Designing a minibinder against NusB

The binder covered a largely helical surface of NusB, a bacterial transcription antitermination protein, here from an unclassified gammaproteobacterium. Aromatic and aliphatic side chains lie on this surface among charged ones, with loops along its edges.

Target sequence: MLVQKGSRKTQSRSAARELLVKAIYQWLIANCTFDFLLDQFKADPEYKVVDQEYFDDLLDSIIKDQDNLNSLISENASRDIRNIDLVGKAILFIGLEELKIKNDIPTKVIINEAIELAKKYGVEDSYKFINAVLDKADLRK

Starting binder, 88 residues: SEEKEREARERAKRRMAIMMEAFFNGLKYFRAEGEFIPENVNELLERFLEDYNKVYKSFKEGKGADKAVEELERLIEEFLKRYEEAIK

Modelled complex:
Amino acid sequence: MLVQKGSRKTQSRSAARELLVKAIYQWLIANCTFDFLLDQFKADPEYKVVDQEYFDDLLDSIIKDQDNLNSLISENASRDIRNIDLVGKAILFIGLEELKIKNDIPTKVIINEAIELAKKYGVEDSYKFINAVLDKADLRK
Amino acid sequence: SEEKEREARERAKRRMAIMMEAFFNGLKYFRAEGEFIPENVNELLERFLEDYNKVYKSFKEGKGADKAVEELERLIEEFLKRYEEAIK
């Protein structure tokens, strides 16, 4: 399925995912509460251009689902979860949670968005690893 | 290729910026939550910043973009570990 470009809703959700990488990474290293992260990120200039409800809801869901998300990565990753870089882990959290709770978004779109995030922020070739984990997890069977 | 190296360097810049922003916002969070603040936090931070400056200097000199990101990850992890050990 081709990624549709130019849609304001699609672009604002892509922007929300990008901002979520920053919020989740910060959470992973500092264990910030949802309320602290939300207050901080609402003041971020980029928040004005994201799908704000999408950002807020997905961040809350990810934080509440941490144990399950860690288990999913451990079950489906080719390497030890302790050896996965935290930016990559943030991208995996976003993709896995979207697969779980955003049933109106096609699987291919969720995976493609995660790959684009990995190409922008990940280590060399991490998009291949992220693709493999999301595809193997196949939460929508 | 020169284009591949330039892209790797830009990606590393974006990643290190996210990491440093998250690091300092994390410290702000620790202060705002009223958690115990280590008496030696300035010493821990000075050590971190000294080591970060070495990483950034090597990065500016063109010495491996992915190595710089890996080392910064290690420095952040080390700081947070020492911070946790220092609070009692």

All structures and outcomes here were computed, with predicted complexes judged at their interface, and nothing was measured. Each step applied a few swaps to the baseline, the best design up to that point.

Given K13V and Y29Q, the binder was predicted to bind far worse. Binder position 13 made no steady contact either way. Y29, on the binder's first helix, had rested against target C32, T33 and F36, and glutamine lost T33. An aromatic ring probably suits this patch better than a flexible amide, though the swaps were not tested apart. Both were dropped.

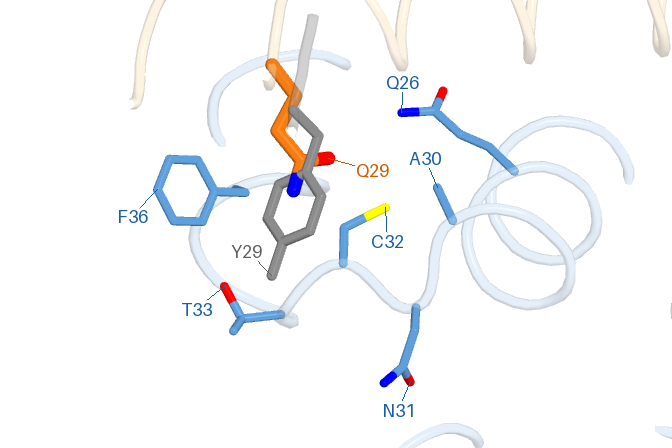
Y29Q near target C32, T33 and F36, with the old side chain gray, the new one orange and target residues blue. Throughout, dashed lines are the polar contacts of just the one model drawn; a bond that most other predictions lack is treated as absent in the text.

Against the baseline, A22G with E73V was predicted to make a better binder. Binder A22 had pressed against target Y25 and Q26, whereas glycine only grazed them, and binder N25 now reached Q26. On the third helix, E73V removed a carboxylate from beside the target's acidic D85. A closer fit, less charge repulsion or both may explain the gain. The pair entered the baseline.

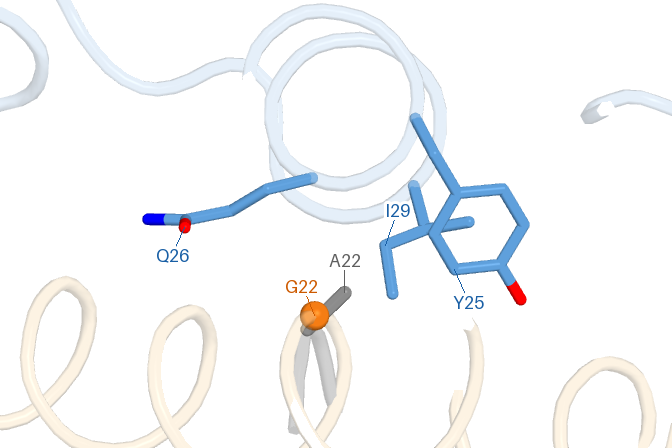
A22G beside target Y25, Q26 and I29.

N25Q and L80S made the modelled binder stick much less tightly. Binder Q25 kept asparagine's partners, target Q26 and Q40. On the third helix, L80 had leaned on target I29, which the small, polar serine hardly reached. Lost hydrophobic contact is a plausible cause, although the longer amide may have contributed. Neither swap was kept.

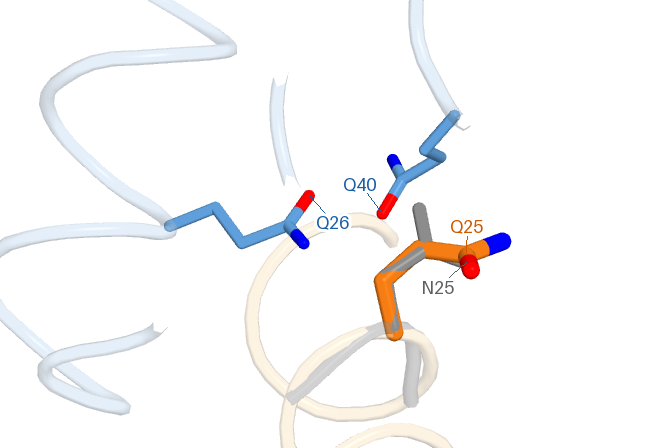
N25Q with target Q26 and Q40.

Predicted binding under M19K and F30I was impaired. Like methionine, binder K19 lay against target Y25, and it added V87 and a salt bridge to D85. Binder position 30 still touched target A30, but binder N25 lost target Q26 and binder L80 lost target I29. The salt bridge may not have repaid the cost of placing a charge among hydrophobic groups. The baseline stayed.

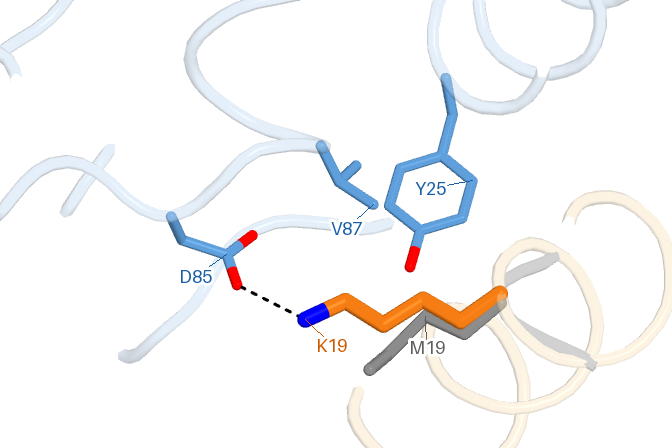
M19K among target Y25, D85 and V87.

The variant with E5Q, R15I and F30L was expected to bind about as well as the baseline. Binder position 5 stayed off the interface, and L30 kept target A30. Binder R15 had formed a salt bridge with target D85 and touched V87 and V123; isoleucine met V87, Y121 and G122 instead. Nonpolar contact apparently could stand in for the bridge, but the swaps were not adopted.

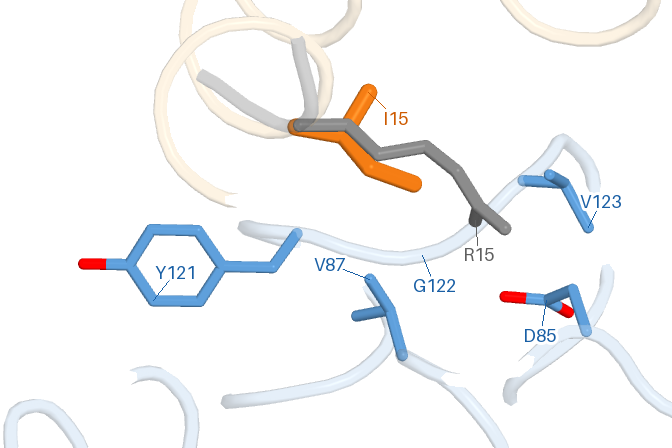
R15I near target D85, V87, Y121, G122 and V123.

With R15E, G22Y and F30V, the binder was likely to bind far worse. No reliable complex emerged, so the new contacts are unknown. Glutamate would have put a negative charge near target D85, and tyrosine a large ring in the narrow space by target Y25 and Q26. Either could have been disruptive, and all three swaps were discarded.

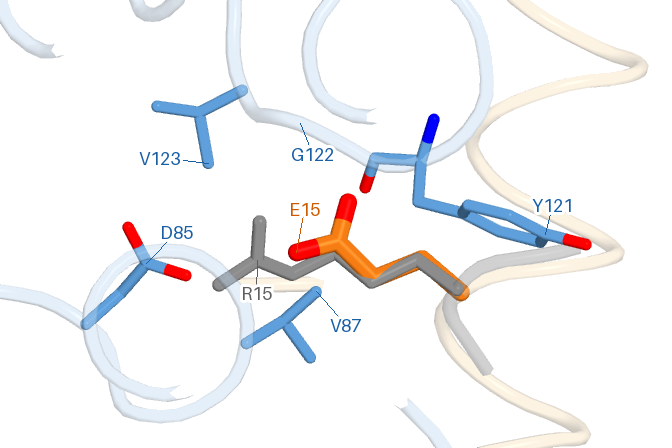
R15E overlaid on the earlier design's pose, near target D85, V87 and Y121.

R15M with F30L was predicted to improve on the baseline. Binder M15 gave up the salt bridge to target D85 but spread across V87, Y121, G122 and V123, while L30 still met target A30. F30L had also been in the isoleucine variant, which points to methionine, whose longer, flexible chain reached V123 as well. That comparison also differed by E5Q, so the credit is tentative. Both swaps were carried forward.

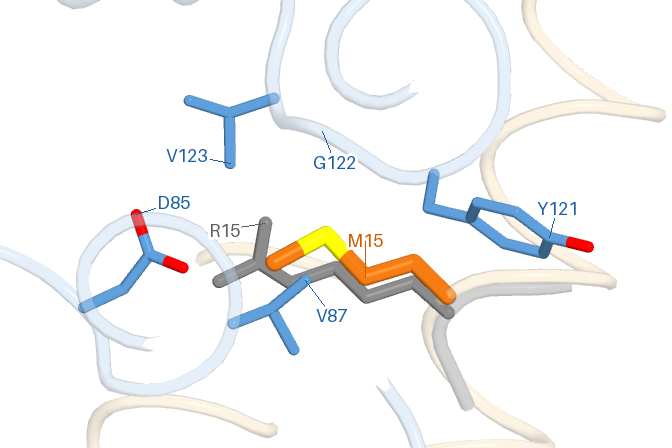
R15M with target D85, V87, Y121, G122 and V123.

In the model, R14D, M19W and G22Q made the binder stick far less tightly. Its placement was too uncertain to read contacts from. Binder R14 had hydrogen-bonded to the backbone of target K120 and lain along K120 and Y121, a role that short, acidic aspartate would struggle to fill. The other swaps added bulk around target Y25. None was retained.

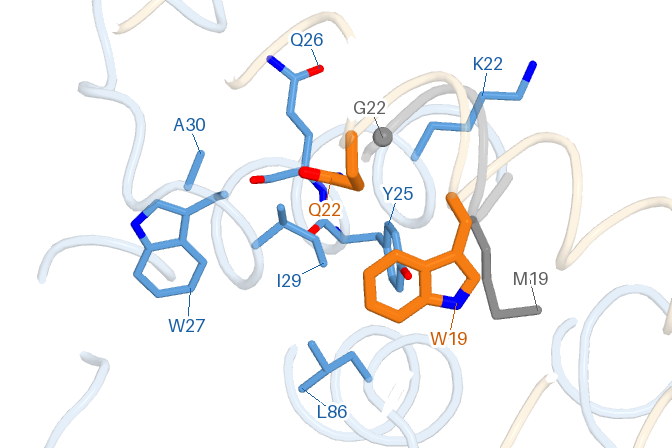
M19W and G22Q laid onto the earlier design's pose, near target K22, Y25, Q26 and I29.

Computed binding under R11H, R14Y and I18W was severely impaired. Binder H11 lost arginine's hydrogen bond to the backbone of target G122, and Y14 lost the one to K120, although H11 now bonded there. Binder I18 had nestled against target K22, Y25 and Y121; tryptophan left Y121 and added V21 and V87. Binder M15 lost target V87, G122 and V123, suggesting that the rings displaced a well-fitted neighbour. The baseline was unchanged.

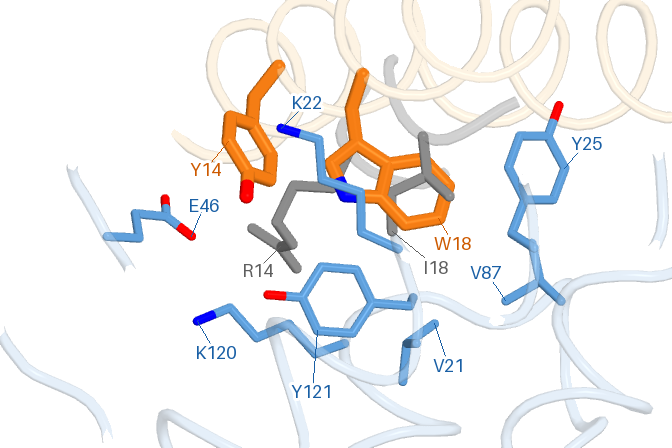
I18W and R14Y near target V21, K22, Y25, V87, K120 and Y121.

Between the baseline and a variant with R14L, Y29K and L80Y, the variant was predicted to bind far more weakly. It had no dependable placement on the target. Binder L14 could not have made arginine's side-chain hydrogen bond to target K120, K29 lacked a ring for target F36, and Y80 was bulkier beside target I29. These possible costs could not be separated, and the set was dropped.

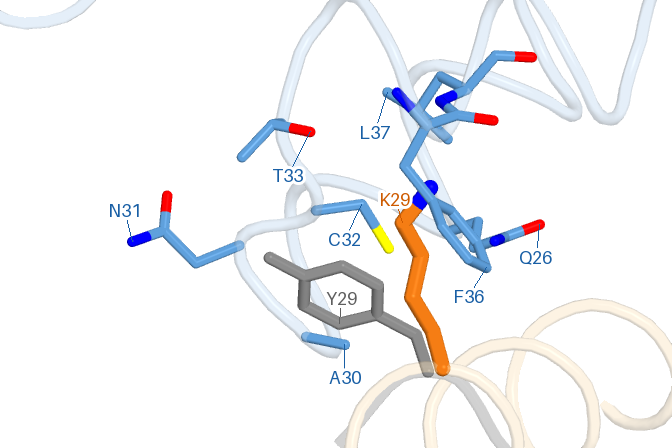
Y29K superposed on the earlier design's pose, near target C32, T33 and F36.

Given A32K and G62S, the binder was expected to bind worse. Neither position 32 on its first helix nor position 62 in a loop touched the target steadily, before or after. The contacts did not explain the decline, and the baseline stood.

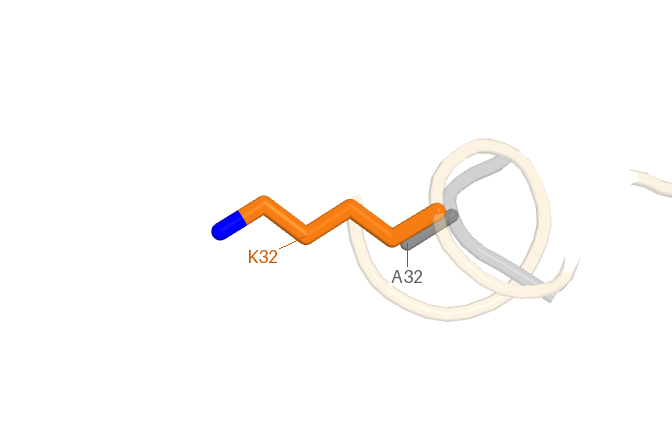
A32K, with no target residue close enough to be drawn.

Against the baseline, G22A with V73E was predicted to leave a much poorer binder. These swaps restored the starting residues. Binder A22 again pressed on target Y25 and Q26, binder N25 lost Q26, and binder E73 put like charges together at target D85. This mirrored the earlier result without showing which position mattered more. G22 and V73 stayed.

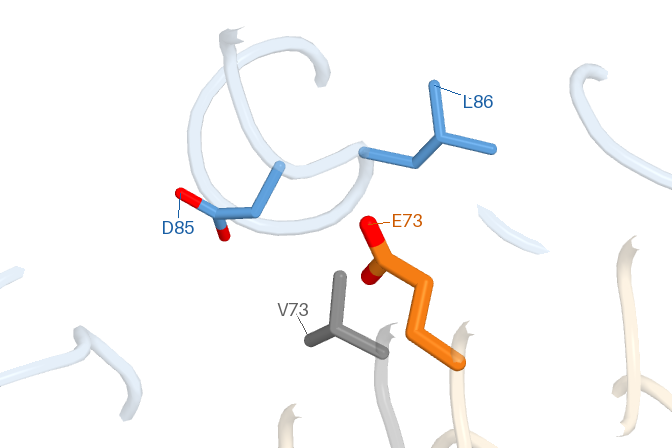
V73E beside target D85 and L86.

A32K, G62S and I76F together made the modelled binder stick more tightly. The binder shifted on the target: its K32 now lay against target F36, its S62 met target E124, and L44 on its second helix reached target I29 and A30. Binder I76 had brushed target Y25 and I29, while F76 had no steady contact. Since the other two swaps had lost ground without it, I76F made the difference in this background, perhaps by changing how the binder's helices sat together. All three joined the baseline.

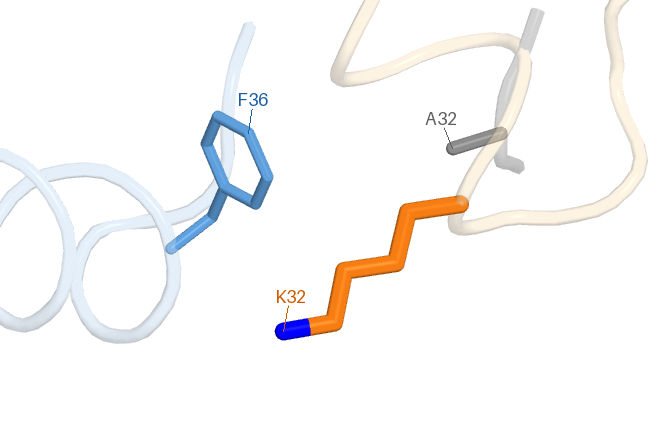
A32K next to target F36.

Predicted binding under M19F, E21K and Y29F was greatly impaired. The complex could not be modelled with confidence. Binder M19 had touched target Y25, E21 had been just within reach of target K22, and Y29 had covered target C32, T33 and F36. A rigid ring at 19, repulsion between lysines or the missing hydroxyl at 29 could each have played a part. The swaps were set aside.

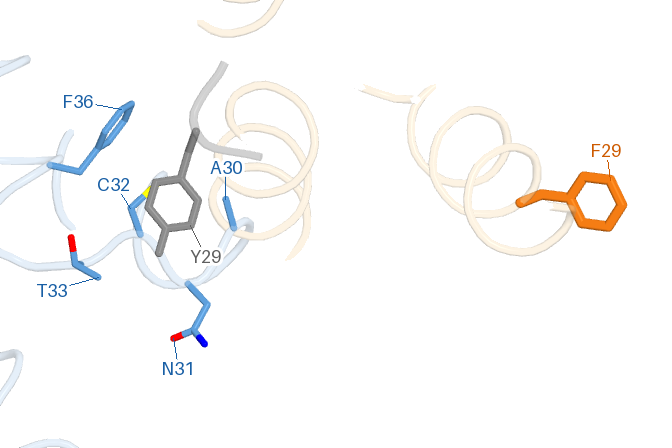
Y29F placed on the earlier design's pose, near target C32, T33 and F36.

The K4R and L44F variant and the baseline were predicted to bind about equally. Binder K4 had only skimmed target E124, and arginine found no steady partner. Binder F44 kept target A30 but lost leucine's contact with I29, so the larger hydrophobe seemed tolerable without offering more. Neither swap was taken up.

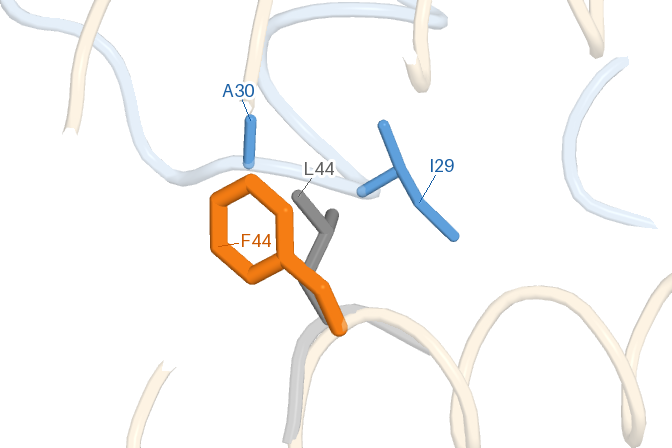
L44F beside target I29 and A30.

With M19Q, Y29V and K32G, the binder was likely to bind far worse. Binder Q19 kept target Y25 and added V87, but V29 lost target T33, G32 lost target F36, and the binder shifted. Trimming two side chains over the same target phenylalanine plausibly loosened that end of the interface, and glycine may also have weakened the helix. The baseline was kept.

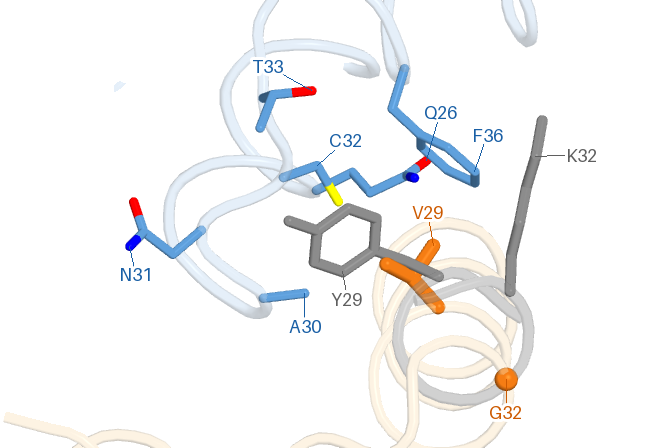
Y29V and K32G near target C32, T33 and F36.

Against the baseline, M15R with I87V was predicted to give a much poorer binder. Binder position 87 was out of contact throughout. R15 kept target Y121, G122 and V123 but lost V87, without regaining its earlier salt bridge to D85. On the binder's second helix, D51 lost its hydrogen bond to target Y25, and V55 lost target D85. Arginine may have fitted poorly in the shifted pose, though I87V was not tested alone. Both were rejected.

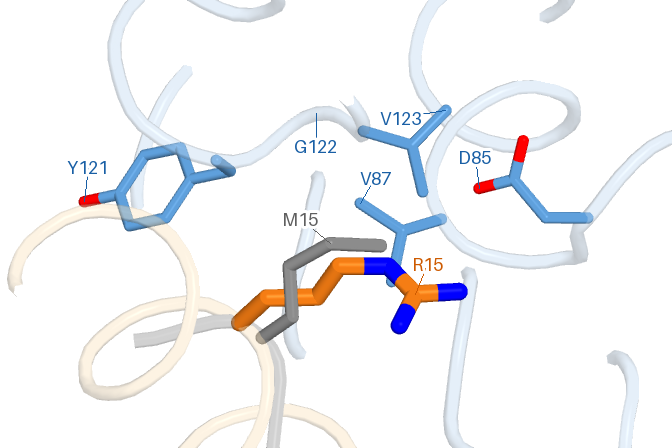
M15R among target D85, V87, Y121, G122 and V123.

K32A and K54R left the modelled binder sticking about as tightly as before. Binder A32 scarcely reached target F36. On the second helix, R54 kept lysine's hydrogen bond to the backbone of target R82 and its contacts with N83 and D85, and added a bond to the backbone of I84. The changes may have offset each other or both been minor. They were not carried forward.

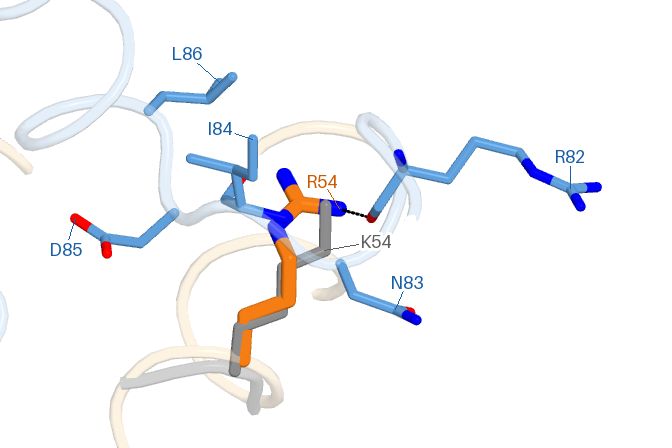
K54R along target R82, N83, I84, D85 and L86.

The best design carried R15M, A22G, F30L, A32K, G62S, E73V and I76F. Its interface was modelled confidently, and it was predicted to bind far better than the starting binder.

Best design: SEEKEREARERAKRMMAIMMEGFFNGLKYLRKEGEFIPENVNELLERFLEDYNKVYKSFKESKGADKAVEELVRLFEEFLKRYEEAIK

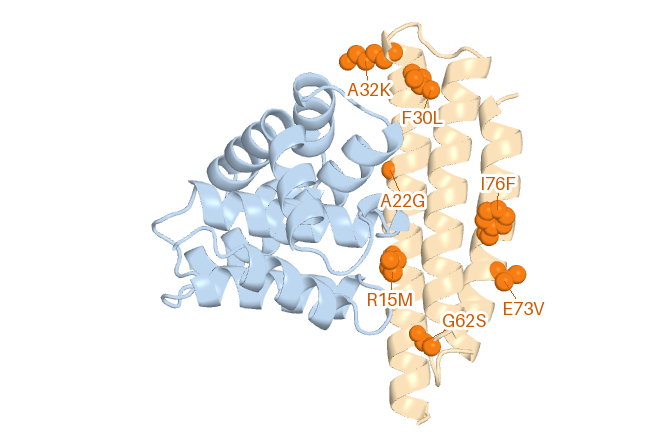
The final complex, with the target pale blue, the binder pale orange and side chains that differ from the start shown as orange spheres.

The predictions favored a first helix anchored by binder R11 and R14, hydrogen-bonding to the backbone of target G122 and K120, with R11 also pairing with target E124. They favored a flexible hydrophobe, M15, over target V87 and Y121 to V123, and moderately sized hydrophobes, I18 and M19, against target Y25. Farther along, they favored glycine at binder position 22, N25 against target Q26 and Q40, and Y29 over target C32, T33 and F36.

In the best model, the second helix supplied much of the rest. Binder L44, R47 and F48 gathered around target I29, D51 hydrogen-bonded to target Y25, K54 reached the backbone of target R82, and V55, S58 and F59 covered target V123. Binder F76 seemed to help indirectly.

The predictions went against variants with bulk at binder positions 18, 19 or 22, a replacement for R14 or Y29, or an acid at 15 or 73 near target D85, though these swaps always came with others. A salt bridge between binder E21 and target K22 appeared in both stronger and weaker predicted binders, so close nonpolar fit and hydrogen bonds to the target's backbone looked like better guides than extra charge pairs.